# Nanobody variants against an EfeO-type cupredoxin-like protein

The target is a bacterial EfeO-type cupredoxin-like domain-containing protein.

Target sequence: MFKLLVPLLFIALQAHAADNEIQLVIRDHRFSPAEVRVPAGQKIKLQIHNQDATPEEFESHELNREKVIPGGAKATIYIGPLKAGRYPFFGEFNEKTARGVVIAE

Starting nanobody, numbered sequentially along the chain: EVQLVESGGGLVQAGGSLRLSCAASGFTFSSDVMGWYRQAPGKQRVVVASITTDGSTHYANSVKGRFTISRDNAKNTVYLQMNSLKPEDTAVYYCARFPRRQGDGGPSWGQGTQVTVSS

Predicted structure:
Amino acid sequence: MFKLLVPLLFIALQAHAADNEIQLVIRDHRFSPAEVRVPAGQKIKLQIHNQDATPEEFESHELNREKVIPGGAKATIYIGPLKAGRYPFFGEFNEKTARGVVIAE
Amino acid sequence: EVQLVESGGGLVQAGGSLRLSCAASGFTFSSDVMGWYRQAPGKQRVVVASITTDGSTHYANSVKGRFTISRDNAKNTVYLQMNSLKPEDTAVYYCARFPRRQGDGGPSWGQGTQVTVSS
Repeated sequence: MFKLLVPLLFIALQAHAADNEIQLVIRDHRFSPAEVRVPAGQKIKLQIHNQDATPEEFESHELNREKVIPGGAKATIYIGPLKAGRYPFFGEFNEKTARGVVIAE
Repeated sequence: EVQLVESGGGLVQAGGSLRLSCAASGFTFSSDVMGWYRQAPGKQRVVVASITTDGSTHYANSVKGRFTISRDNAKNTVYLQMNSLKPEDTAVYYCARFPRRQGDGGPSWGQGTQVTVSS
């Protein structure tokens, strides 16, 4: 029987956390985690999921990034390579709560 | 004053189509994220579709492939083309505007237009 010839090709069973890939969630008008630790000197992929129904933004003058993320949407933002240091970010739609910092070390 | 006025709702048979319009005034239309939301009886208001200032669109999974959001910056109007309508699409549909700067008064909502899809 050809059990191996009909691969279950949609079963990507491995949740793969890439070394340079960071998950960031927006919910209740807040980023989680609010402190994002990354290795200095490496290009980092930020995967942002806005779980709120309303739009939000990832904005940082220090990272030179600004991306609007509609309610329910996902976005990918690349940062770095960064020198060691702190790089604040915020969401302009909810500045008082949607805040965080990237810490390169 | 920000005003959002929805039109185009009504009663339609399942499988039919409707086109909603949202006439906007009182703000710089091209600078804001616009969206369509809906609220079924006894349920929370949920996002249906969004269109960003750079023209990107996003749809709820339940309407993807059937609904299309668009905007006409010359007419200050947002549209929702609704095809292949189902009874589950029955709701009050709201147009919403989200300013880039929170100091611009926060989100604005229209009064809503009823969409009823019969079997």

Every structure and outcome here is a computed prediction, not a laboratory measurement.

## 1. R100I

The nanobody's R100, in CDR3, forms salt bridges with target E57 and E66 and rests against V68 and F93. Is a gain, a loss or no change predicted from R100I?

A large loss, so the starting design remains the current lead. The variant has no reliable modelled position on the target, probably because isoleucine cannot pair with the glutamates.

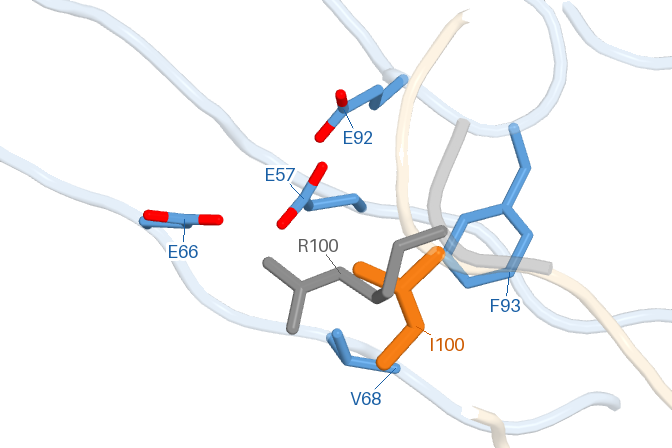
R100I overlaid on the earlier pose, with the old side chain gray, the new one orange, and target E57, E66, V68, E92 and F93 blue. Each close-up shows one of several predicted models, with close polar atoms joined by dashes; some don't hold up in repeat predictions, and the text doesn't count them.

## 2. H58Y

In CDR2, H58 lies against target P70, G72 and A73. Is H58Y expected to bind at least as well as the current lead?

Yes, it roughly matches the lead, which keeps H58. Tyrosine touches the same residues, suggesting that its hydroxyl adds little here.

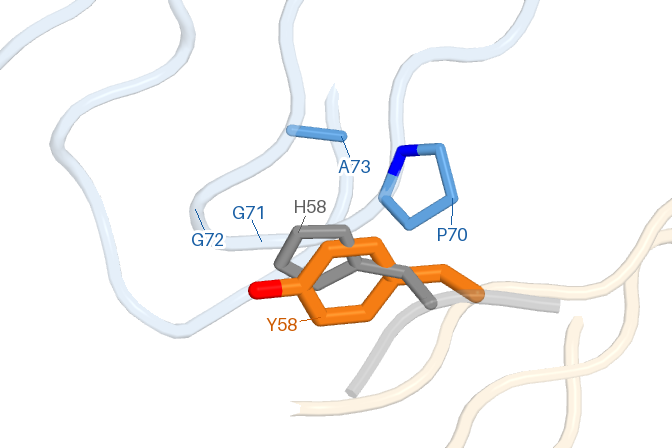
H58Y beside target P70, G71, G72 and A73.

## 3. F98W

F98 in CDR3 nestles against target T54, P55 and F93. Does F98W improve predicted recognition of the target?

No, recognition worsens, and the variant's placement is uncertain. Tryptophan is still aromatic, but its double ring may be too bulky for this spot.

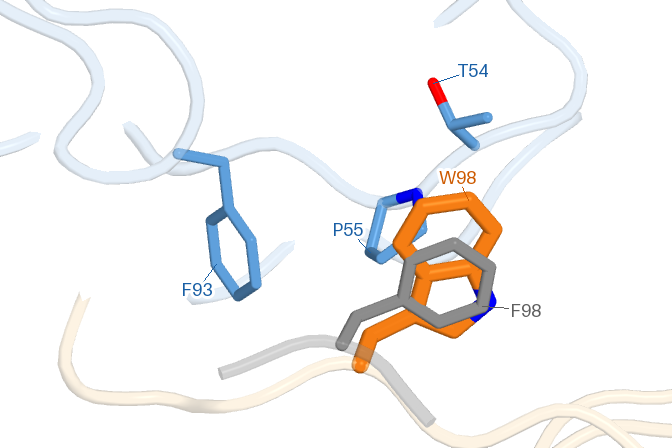
F98W with target T54, P55 and F93.

## 4. F98V

F98V puts a small, branched side chain where the phenyl ring meets target T54, P55 and F93. Does predicted binding rise, fall or hold?

It falls sharply, and no dependable pose emerges. Valine is probably too short to span the surface that the ring covers.

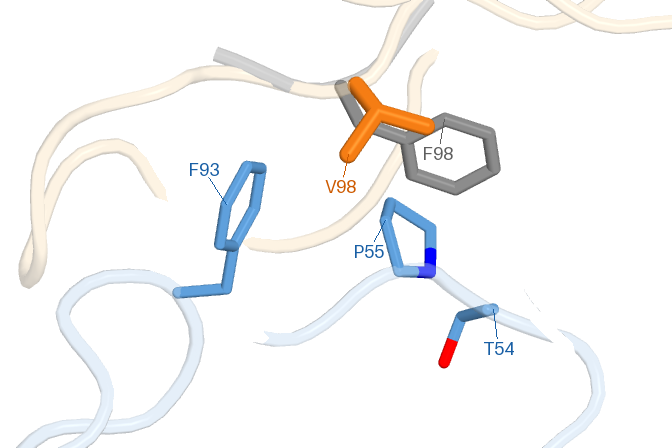
F98V overlaid on the earlier pose, near target T54, P55 and F93.

## 5. F98I

F98I offers isoleucine in place of the ring touching target T54, P55 and F93. Does it at least equal the current lead in predicted binding?

No, it falls far short, with no trustworthy placement. Isoleucine is strongly hydrophobic, so that property alone seems insufficient here.

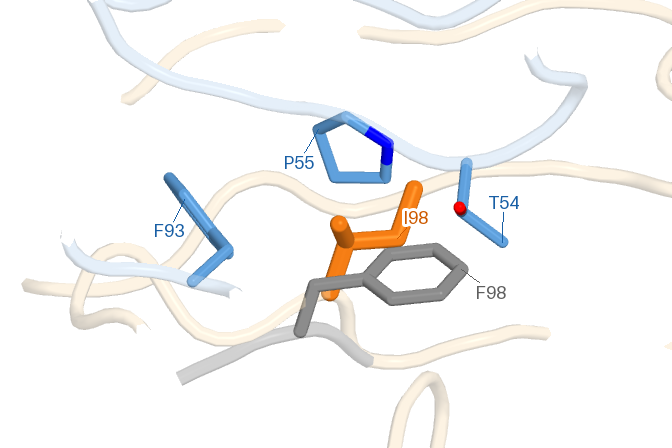
F98I superimposed on the earlier pose, with target T54, P55 and F93.

## 6. H58F

H58F removes the ring nitrogens from the nanobody's contact with target P70, G72 and A73. Does modelled recognition improve?

No, it is essentially unaffected, and H58 stays. Phenylalanine keeps the same contacts. Since histidine, tyrosine and phenylalanine fare alike, this patch appears to accept a flat ring regardless of polarity.

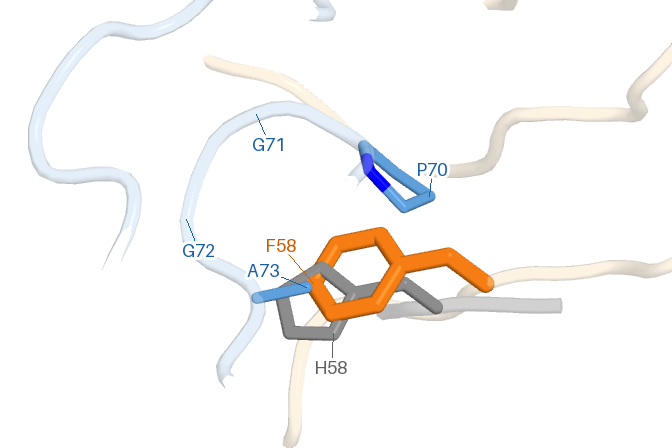
H58F beside target P70, G71, G72 and A73.

## 7. Q102W

Q102 in CDR3 leans on target F93. Is Q102W a predicted gain, a loss or neither?

A large loss, and the complex cannot be modelled with confidence. A rigid indole may not fit where flexible glutamine does, though the old contact alone does not explain the drop.

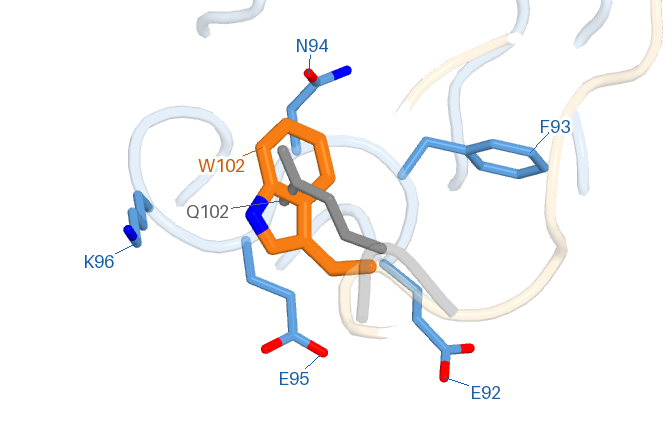
Q102W overlaid on the earlier pose, with target E92, F93, N94, E95 and K96.

## 8. T52L

T52 in CDR2 only grazes target V68 and P70. Does T52L clear the bar set by the current lead?

Yes, it far surpasses it in predicted binding and becomes the current lead. L52 now sits firmly against both target residues. Leucine is longer than threonine and has no hydroxyl, which likely lets it cover this nonpolar patch better.

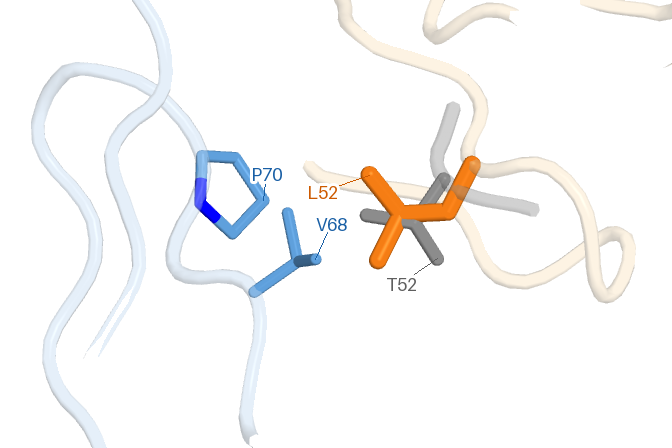
T52L with target V68 and P70.

## 9. R101Y

In the current lead, R101 of CDR3 makes only glancing contact with target E92. Does R101Y confer better predicted recognition?

No, recognition is much worse, and no reliable pose is found. So light a contact does not readily explain this. Arginine's positive charge may matter near this acidic surface even without close pairing.

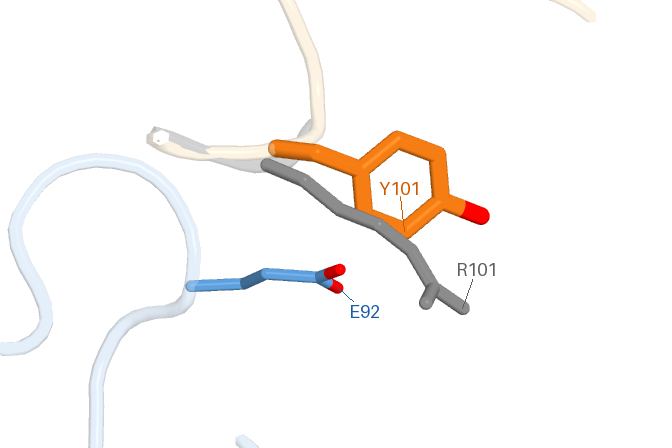
R101Y near target E92.

## 10. F98L

With L52 in place, the nanobody's F98 still meets target T54, P55 and F93. Does F98L raise, lower or preserve computed binding?

It lowers it greatly, leaving the binding mode unresolved. Leucine fares like valine and isoleucine, which suggests that the site needs a flat aromatic face of phenylalanine's size.

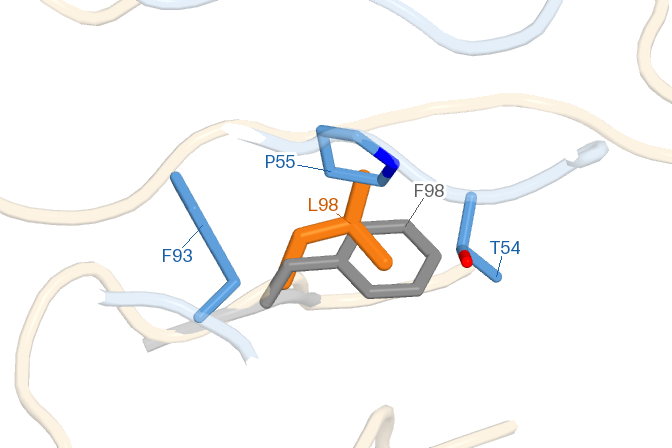
F98L overlaid on the earlier pose, beside target T54, P55 and F93.

## 11. S50T

S50 in CDR2 touches target P70. Is S50T predicted to be at least as good as the current lead?

Yes, it is better, and the current lead now carries S50T+T52L. T50 contacts the same proline. Its extra methyl group may fill a little space there while the hydroxyl is retained.

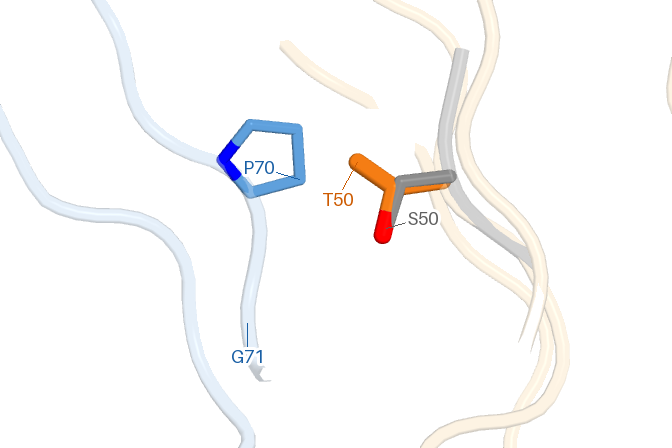
S50T with target P70 and G71.

## 12. T50L

T50L places a larger, wholly nonpolar side chain at the nanobody's contact with target P70. Is recognition expected to improve?

No, it worsens greatly, and the variant has no convincing placement. Serine and threonine both fit, so leucine probably overfills the space, although losing the hydroxyl could also matter.

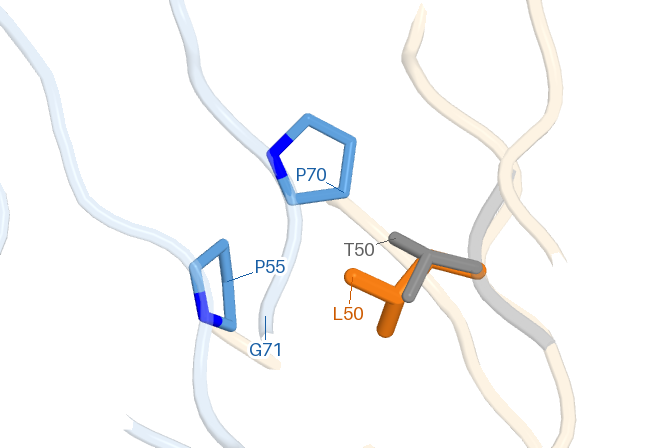
T50L superimposed on the earlier pose, with target P55, P70 and G71.

## 13. L52F

In the current lead, L52 presses against target V68. Does the prediction show a gain, a loss or no change from L52F?

A large loss. The nanobody adopts a different pose, in which F52 has no consistent contact with the target. The broad, rigid ring may not fit where leucine does.

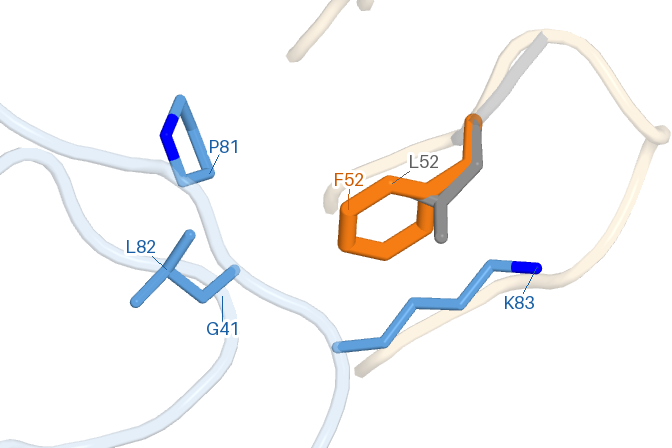
L52F with the earlier nanobody overlaid on the new pose, showing target G41, P81, L82 and K83.

## 14. R100A

The nanobody's R100 now forms salt bridges with target E57, E66 and E92 and touches F93. Can R100A keep up with the current lead in predicted binding?

No, it falls far behind, with no dependable pose. Alanine lacks both the reach and the charge of arginine, and presumably leaves the clustered glutamates without a partner.

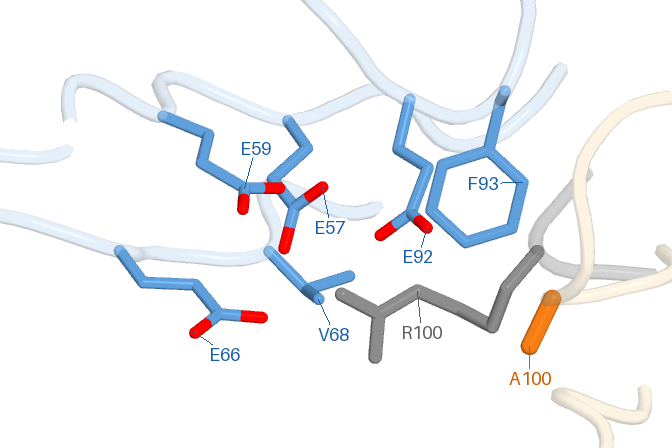
R100A overlaid on the earlier pose, with target E57, E59, E66, V68, E92 and F93.

## 15. R100W

R100W sets a large aromatic group where arginine engages target E57, E66, E92 and F93. Does it improve modelled recognition?

No, recognition is far worse, and the placement is again uncertain. Small, branched and aromatic replacements all do badly, pointing to the lost positive charge as the likely common cause.

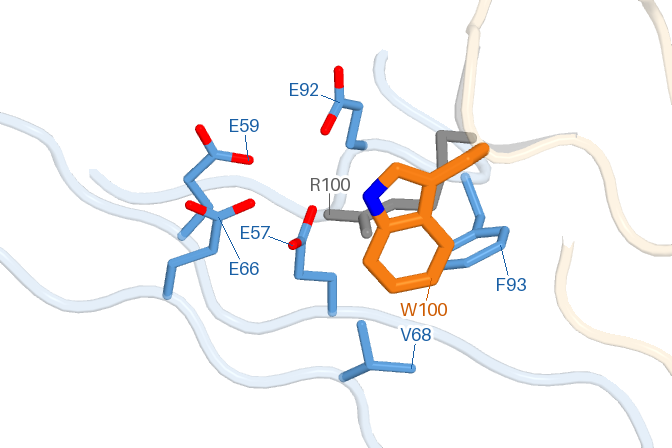
R100W superimposed on the earlier pose, with target E57, E59, E66, V68, E92 and F93.

## 16. P99W

P99 in CDR3 just brushes target F93. Is a gain, a loss or no change expected from P99W?

A gain, making this variant the current lead. W99 also only brushes F93, but its neighbours' contacts shift. Nanobody R100 now lies against target E92, while R101 gains a backbone-to-backbone hydrogen bond with that glutamate and contact with target E95. Nanobody Q102 loses contact with target N94. The benefit seems indirect: replacing proline may let the loop settle differently, and whether tryptophan itself is needed is untested.

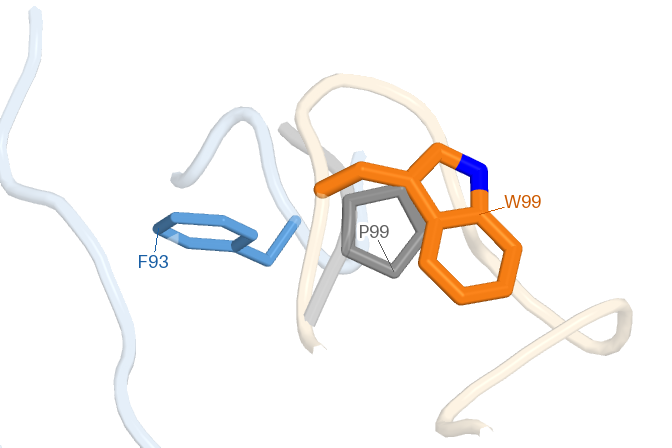
P99W beside target F93.

## What does this target want from a binder?

The best design overall carries S50T+T52L+P99W. It is predicted to bind far better than the start, with a confidently modelled interface.

Final sequence: EVQLVESGGGLVQAGGSLRLSCAASGFTFSSDVMGWYRQAPGKQRVVVATILTDGSTHYANSVKGRFTISRDNAKNTVYLQMNSLKPEDTAVYYCARFWRRQGDGGPSWGQGTQVTVSS

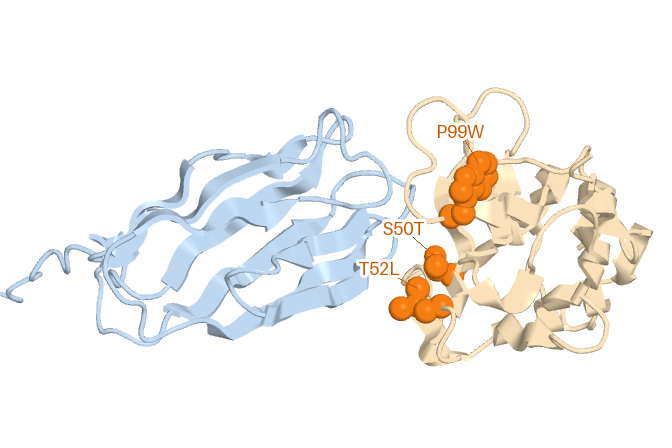
The whole final complex, with the target pale blue, the nanobody pale orange and the side chains of S50T+T52L+P99W as orange spheres.

The predictions favor positive charge in CDR3 facing the target's glutamates. In the final model, nanobody R100 forms salt bridges with target E57, E59, E66 and E92, and nanobody R101 pairs with target E95. The backbones of R101 and G103 also hydrogen bond to the target loop at E92 and F93, respectively, an arrangement that W99 may help. Nanobody Q102 rests on target F93.

They also favor closely sized nonpolar contacts. Phenylalanine is the best residue tried at nanobody position 98, against target T54, P55 and F93. In CDR2, L52 suits target V68 and T50 suits target P70, while position 58 accepts histidine, tyrosine or phenylalanine. Nanobody V33 touches target P55 and F93, and framework Y37 hydrogen bonds to the backbone of target A53, but neither position is varied here.

The mutations to avoid, by these predictions, are those that remove the charge at nanobody position 100 or 101, swap F98 for an aliphatic residue or tryptophan, or add too much bulk, as leucine at 50, phenylalanine at 52 and tryptophan at 102 appear to do.